A phenylalanine on a helix of bacteriohemerythrin, an oxygen-binding iron protein, lies beneath side chains from all three binding loops of the starting nanobody. Every structure here is computed, and every verdict on binding comes from prediction rather than measurement.

Target sequence: MDLVTWDNSYSVKINSIDEQHKKLIDIINRLHAAMSEGKSKEHISDILKEVLDYTKYHFTYEEELMQKAGYEDLEGHKQIHNKFISEIENFCERHKKGDLFLSFELSTSLFDWLINHIKGTDMLYTEKMLAQGLN

Starting nanobody: QVQLQESGGGLVQPGGSLRLSCAASGSISSLNLVGWYRQAPGKQREQVATIFSNGNTNYADSVKGRFTISRDNAKNTVYLQMNSLKPEDTAVYYCNAVKDIRPFRFTFSWGQGTQVTVSS

Folding the sequences together gives this model.
């Protein structure tokens, strides 16, 4: 199973955030492996719960740092975060219904959302956070 | 992209049995999963059974204990044995395959379908 491997292109140059992004990537890699290997519905549900819980924790942490840094588009970033949480919740709901084909499509969307967010949207706060000495 | 061809559908009385076949144009051992879906008139397509390359299987609750999915890697064919058939099993049955081509990227293949009709 090919997994996503961390490299410098993912770094937002804020150590605490990078560590949380690494954790998210690890959880997502485990989800993909479990789905591709035909693990039980219950096992996959447990990993999805982990994705949801850690994503909520991570987004709260990120938003607090953005506020401390005075990042001007905090509200726009929060809206992107809320949309992603809604997508994870929708995935959890649809997984309970047992459609594996849909679950593979949704996992692709989940991954695309995460990677685009980390490598694009999250990079926009870097200068402000570094200017305030956040790490 | 693998091509899939279903066969074995037909008309059967309630309580009867049918065996569906899904023949693949390439090796099924290289596919992450092969499955059977069905769609009755006016209803959404629903998953029936799947089999993974590692042999793991999943079944819809409505068919557990009555349907069995299996594979023959030498013949590149996946089978759905359907026993104790009911009128509500009437549908077009489709074979589907998923192949992982890189992290979080998949190709999906669908057959053309085979009609199963359960009627007295």

Numbering runs sequentially along each chain, not by an antibody scheme. Changes are always in the binder. Each candidate is built on the reference, the best design so far, and its changes carry forward only if it takes over that role.

## Candidate 1

CDR3 takes phenylalanine in place of Pro103, which touches target Leu3, and tyrosine in place of Phe106, which rests on target His32 and Phe104. With both present, the binder's hold is predicted to loosen. No reliable pose emerges, so contacts cannot show which change is responsible.

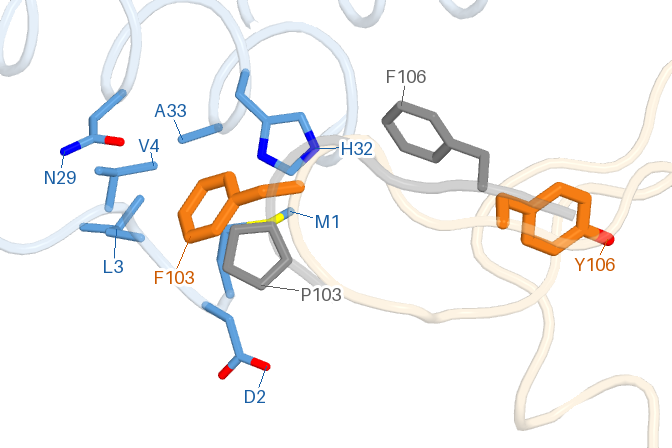
Phe103 and Tyr106 overlaid on the reference pose near target Leu3 and His32, with old side chains gray, new ones orange and target residues blue. In every panel, a dashed line is a polar contact in that particular model; the description keeps to bonds found in a majority of the models.

## Candidate 2

CDR2 takes tyrosine in place of Asn58, which lies against target Leu100. Following this change, predicted binding is reduced, and the binder cannot be placed with confidence. A large ring may fit poorly where the compact amide sits.

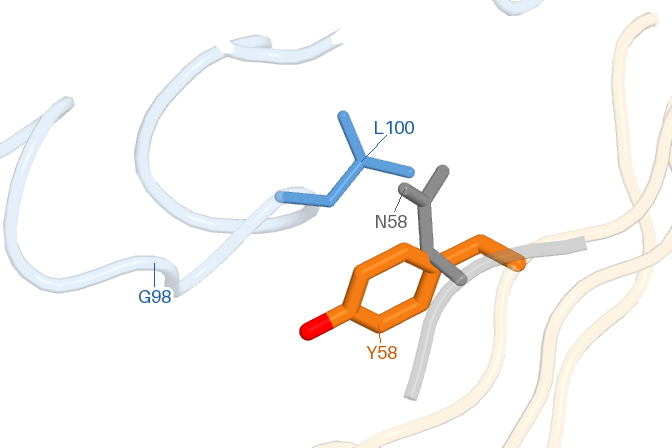
Tyrosine in place of Asn58, with target Gly98 and Leu100.

## Candidate 3

Tyrosine in place of Asn58 comes with leucine in place of Pro103 and isoleucine in place of Phe106. The old residues touch target Leu100, Leu3, and the His32 and Phe104 pair, respectively. Introducing the trio decreases predicted affinity and leaves the pose uncertain. Tyr58 is unfavorable alone, so little can be inferred about the other changes.

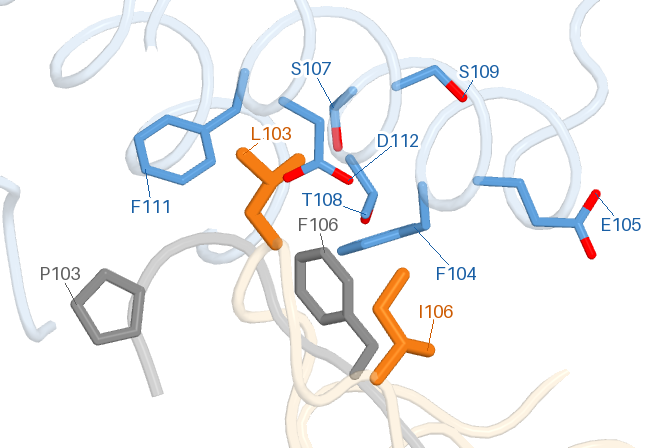
Leu103 and Ile106 overlaid on the reference pose near target Phe104, Thr108 and Phe111.

## Candidate 4

The changes are threonine in place of Leu33, tyrosine in place of Phe104 and arginine in place of Phe108. Leu33, in CDR1, touches target Phe104. In CDR3, the binder's own Phe104 meets target Val4, Ile28, His32 and Phe111, while Phe108 covers target Phe101, Phe104 and Glu105.

When these enter the reference, modelled binding weakens, with no dependable pose. Putting polar and charged groups over the target's aromatic rings could be costly, though no change is isolated.

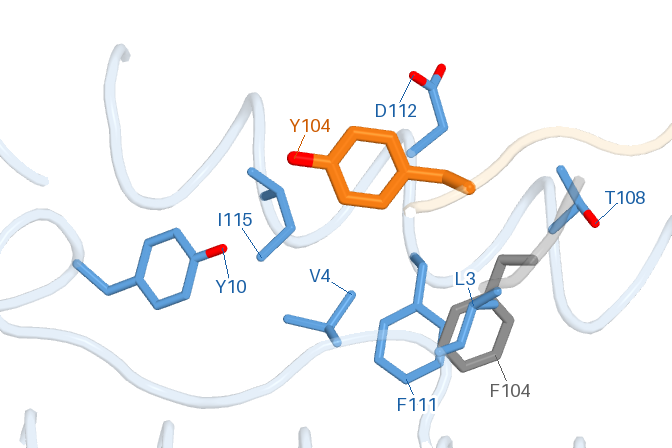
Tyrosine in place of binder Phe104, with target Val4, Thr108 and Phe111.

## Candidate 5

CDR3 takes threonine in place of Asn96, which touches target Phe101, and tyrosine in place of Phe106, which touches target His32 and Phe104. With both present, the hold is predicted to tighten, and this becomes the reference.

Thr96 stays against Phe101, where its methyl group may suit the ring better than an amide. Tyr106 keeps the old packing and adds a hydrogen bond to His32. Either change could supply the gain.

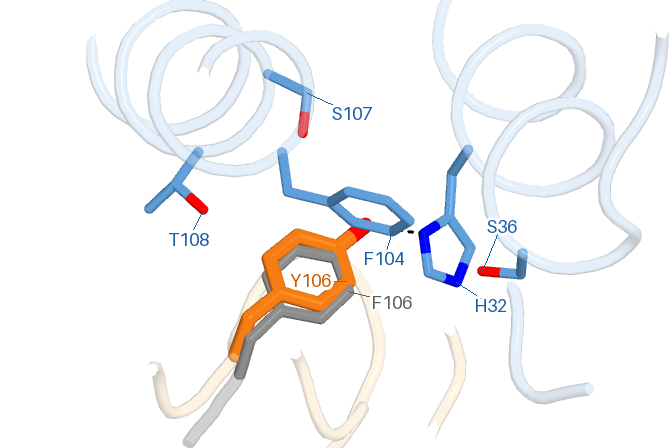
Tyrosine in place of Phe106, with target His32, Ser36 and Phe104.

## Candidate 6

This candidate has glutamate in place of Leu33, now against target Leu100 and Phe104, and isoleucine in place of Pro103, now against target Asp2 and Leu3. Following these changes, predicted binding falls sharply and no trustworthy pose remains. Burying a carboxylate among nonpolar groups is a plausible cause, but Ile103 may contribute.

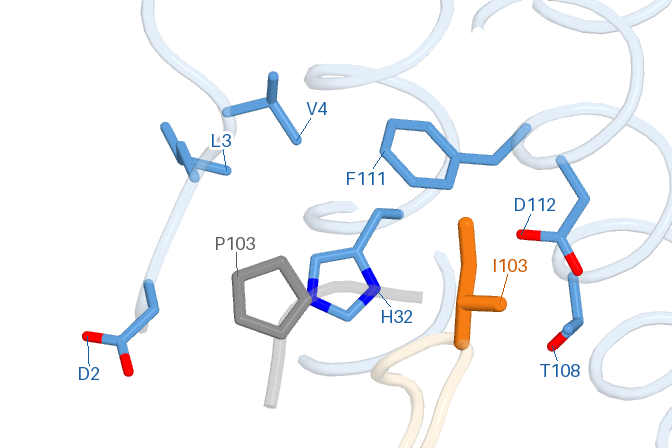
Ile103 overlaid on the reference pose near target Asp2, Leu3 and Val4.

## Candidate 7

The same positions take phenylalanine in place of Leu33, over target Leu100 and Phe104, and arginine in place of Pro103, beside target Asp2 and Leu3. Introducing them greatly decreases predicted affinity, and the complex is unresolved. A rigid ring may crowd position 33, or arginine may suit Leu3 poorly despite the nearby acid.

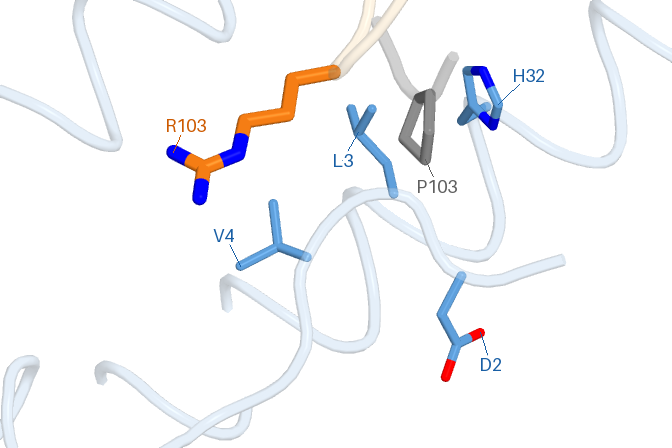
Arginine in place of Pro103, with target Asp2, Leu3 and His32.

## Candidate 8

CDR3 takes asparagine in place of Arg105, which forms a salt bridge with target Asp112, and histidine in place of Tyr106, which hydrogen bonds to target His32 and packs against it and target Phe104. When both are introduced, computed binding is much weaker, without a convincing pose. Asparagine cannot keep the charge pair and histidine offers less nonpolar surface, so either might explain the loss.

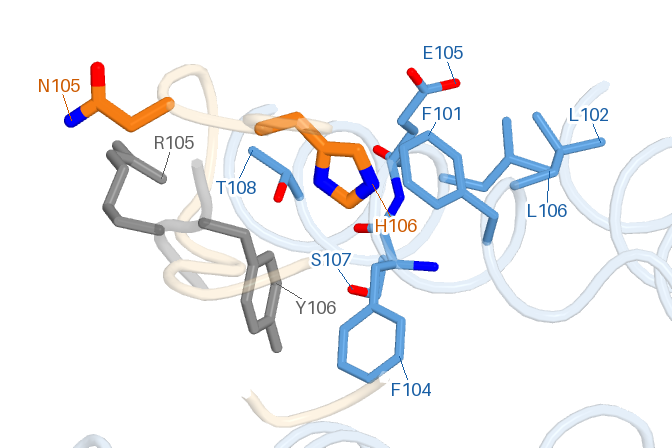
Asn105 and His106 overlaid on the reference pose near target Phe104, Glu105 and Thr108.

## Candidate 9

The changes are alanine in place of Thr96, lysine in place of Phe104 and aspartate in place of Tyr106. Thr96 touches target Phe101, and Tyr106 meets target His32 and Phe104. Binder Phe104 lies among target Ile28, His32 and Phe111, with a backbone hydrogen bond to target Thr108.

With these present, the predicted hold loosens drastically and the placement becomes unreliable. Trading packed rings for charges probably strips away much hydrophobic contact, though individual effects are unknown.

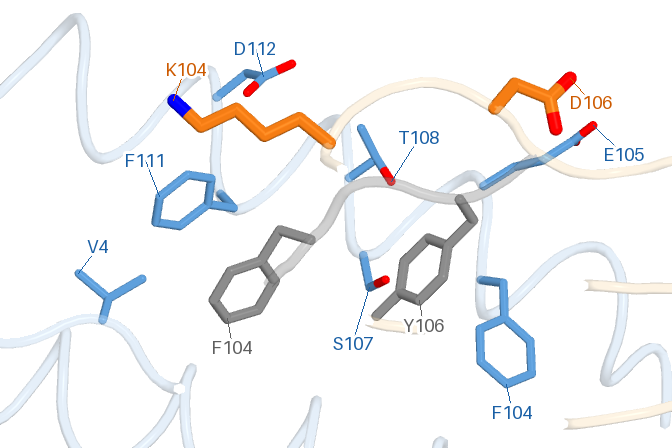
Lys104 and Asp106 overlaid on the reference pose near target Phe104, Thr108 and Phe111.

## Candidate 10

Leucine in place of Phe52, a CDR2 residue against target Gly38 and Leu100, accompanies valine in place of Tyr106, against target His32 and Phe104. Following the pair, predicted binding is greatly reduced, and no firm pose is found. Both remove broad rings, which smaller branched side chains may be unable to replace.

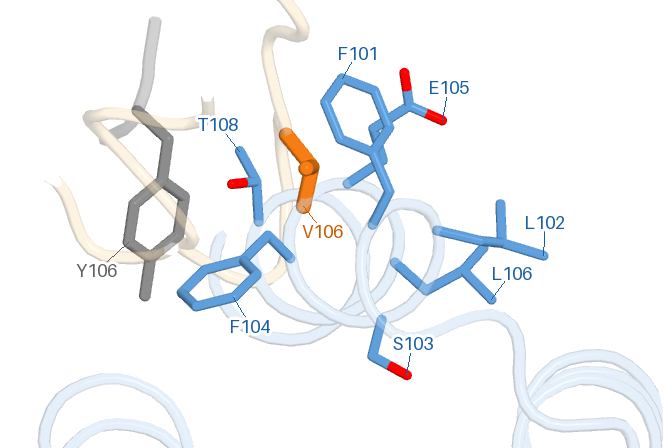
Val106 overlaid on the reference pose near target Phe101, Phe104 and Thr108.

## Candidate 11

Leucine in place of Phe52 now stands alone, again altering the contact with target Gly38 and Leu100. Introducing it steeply decreases predicted affinity and leaves the pose in doubt. Hydrophobicity alone appears insufficient: a flat ring may lie against the exposed backbone at glycine better than leucine can. This change could account for the previous result without Val106.

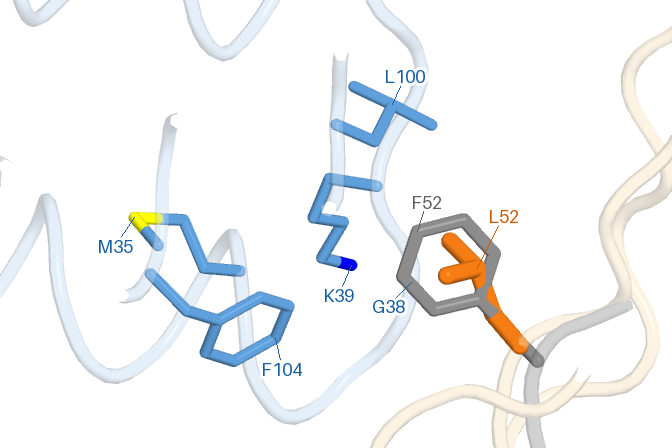
Leu52 overlaid on the reference pose near target Met35, Gly38 and Leu100.

## Candidate 12

The only change is phenylalanine in place of Pro103, which touches target Asp2 and Leu3. When it enters the reference, predicted binding is essentially unchanged, so it is not kept.

The ring reaches target Leu3, Val4, Ile28, Asn29, His32 and Phe111, and binder Leu33 gains target Phe101. However, Tyr106 stops packing on His32, which may offset the gains. This sequence differs from candidate 1 only by Thr96, suggesting that threonine helps in this setting.

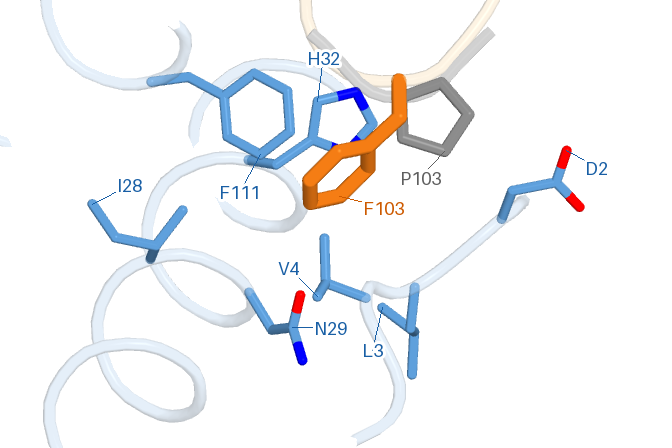
Phenylalanine in place of Pro103, with target Leu3, Val4, His32 and Phe111.

## Candidate 13

CDR3 takes glutamate in place of Asp100, which only grazes target His32 and Ser36. With glutamate present, the hold is expected to tighten, making this the reference.

Glu100 packs against His32 and hydrogen bonds to it, while Tyr106 gives up both of those interactions. The extra methylene probably brings the carboxylate within comfortable reach of the histidine.

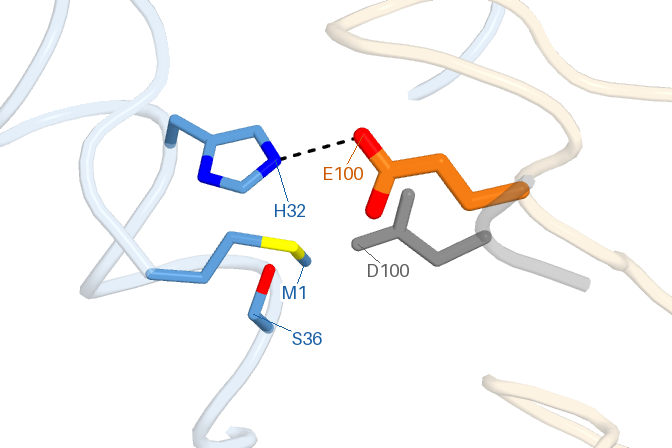
Glutamate in place of Asp100, with target Met1, His32 and Ser36.

## Candidate 14

CDR3 takes glycine in place of Ala97, histidine in place of Pro103 and leucine in place of Phe108. Ala97 brushes target Phe101, Pro103 touches target Leu3, and Phe108 covers target Phe101, Phe104 and Glu105.

Following these changes, modelled binding is far weaker, with no credible pose. Gaining glycine and losing proline could make the loop floppier, while leucine removes ring-to-ring packing. These effects cannot be separated.

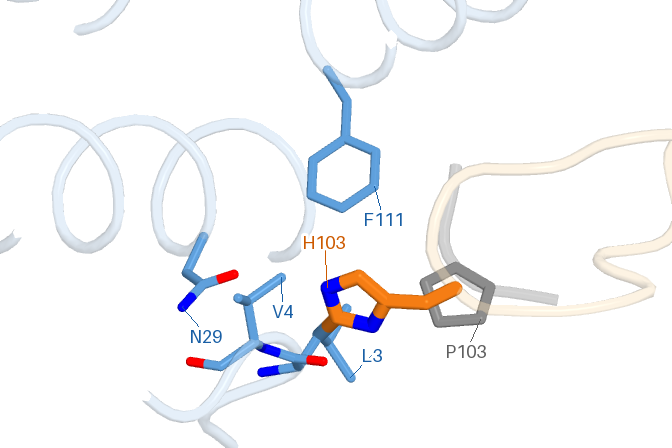
Histidine in place of Pro103, with target Leu3, Val4 and Phe111.

## Candidate 15

The single change is methionine in place of Tyr106, which now packs only against target Phe104. Introducing it greatly decreases predicted affinity, and the binder has no secure placement. Even without a bond to target His32, the ring appears important, perhaps bracing CDR3 against target Phe104 as a flexible chain cannot.

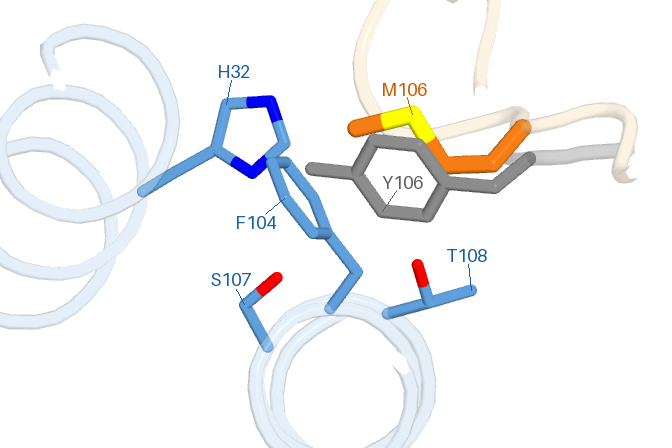
Methionine in place of Tyr106, with target His32, Phe104 and Thr108.

## Candidate 16

The changes are methionine in place of Leu33, phenylalanine in place of Pro103 and tyrosine in place of Phe104. Leu33 touches target Phe101 and Phe104, and Pro103 touches target Leu3. Binder Phe104 sits among target Leu3, Ile28, Leu31, His32, Ser107 and Phe111, with a backbone hydrogen bond to target Thr108.

When all three are introduced, predicted binding improves, and this becomes the reference. Met33 adds target Leu100 to its contacts, and Phe103 spreads over target Asp2, Leu3, Val4, His32 and Phe111. Tyr104 loses Leu3 and Leu31 but keeps the rest, adding hydrogen bonds to the target backbone at Ile28 and His32.

Broader packing and a satisfied hydroxyl plausibly help, but credit belongs to the set. Phe103 alone is neutral on an earlier reference, and Tyr104 also appears in the weaker candidate 4.

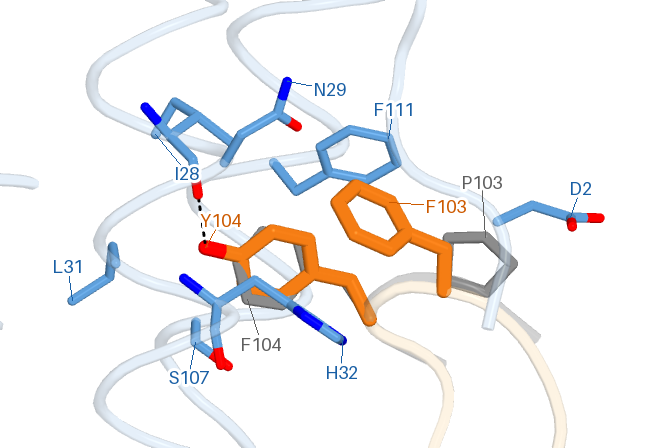
Phe103 and Tyr104 in the binder, with target Asp2, Ile28, His32 and Phe111.

## Candidate 17

CDR2 takes valine in place of Asn58, which still rests on target Leu100. With valine present, the hold is predicted to loosen.

Val58 leaves Leu100 and only skims target Gly38. Binder Phe52 loses target Phe104, although framework Tyr37 gains a hydrogen bond to the backbone of target Leu100. Since tyrosine also fares poorly at position 58, asparagine's modest size and unbranched base may help seat CDR2.

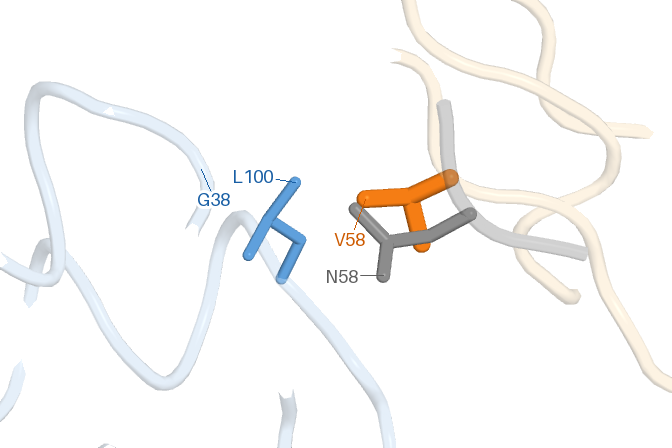
Valine in place of Asn58, with target Gly38 and Leu100.

## Candidate 18

CDR3 takes methionine in place of Glu100, which packs against target Met1 and His32 and hydrogen bonds to the latter. Following this change, predicted binding is greatly reduced.

Met100 still touches His32 but loses the hydrogen bond and Met1. New hydrogen bonds, from binder Tyr106 to His32 and from binder Asn56 to the backbone of target Gly38, do not compensate. Together with the aspartate comparison, this suggests that position 100 needs both length and a good hydrogen bond acceptor.

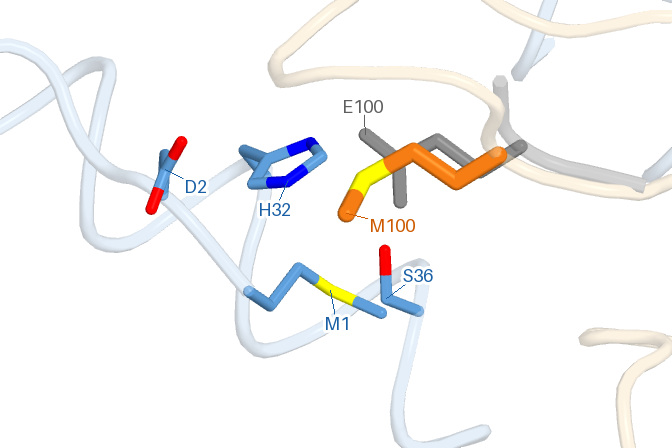
Methionine in place of Glu100, with target Met1, His32 and Ser36.

## What the predictions favor

The best design is candidate 16, which carries Met33, Thr96, Glu100, Phe103, Tyr104 and Tyr106. Its interface is confidently modelled, and its predicted binding is far better than that of the start.

Final nanobody: QVQLQESGGGLVQPGGSLRLSCAASGSISSLNMVGWYRQAPGKQREQVATIFSNGNTNYADSVKGRFTISRDNAKNTVYLQMNSLKPEDTAVYYCTAVKEIRFYRYTFSWGQGTQVTVSS

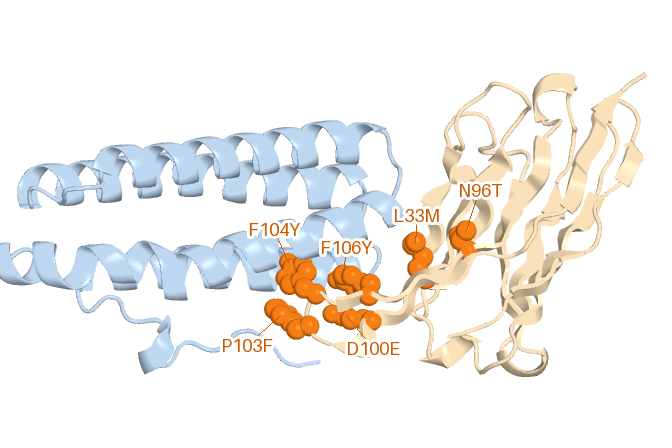
The whole final complex, with the target pale blue, the binder pale orange and side chains that differ from the start as orange spheres.

The predictions favor close, largely nonpolar cover for target Leu100, Phe101 and Phe104. The binder supplies it with flexible Met33, small Thr96 and Val98, and rings at 52, 106 and 108. Beside target His32 and Phe111, they favor binder Phe103 and Tyr104, a pair that gains in company with Met33.

The clearest polar preference is binder Glu100 reaching target His32. The model also retains Arg105 paired with target Asp112, and framework Tyr37 and Gln47 hydrogen bonding to the target loop from Gly98 to Leu100, though none is tested alone.

Single changes argue against leucine at binder position 52, tyrosine or valine at 58, methionine at 100 or 106, and the shorter aspartate at 100. Combined changes warn, less certainly, against charges at 33, 104, 106 and 108. Overall, the predictions favor keeping the packed rings and placing polar groups where they can reach a partner.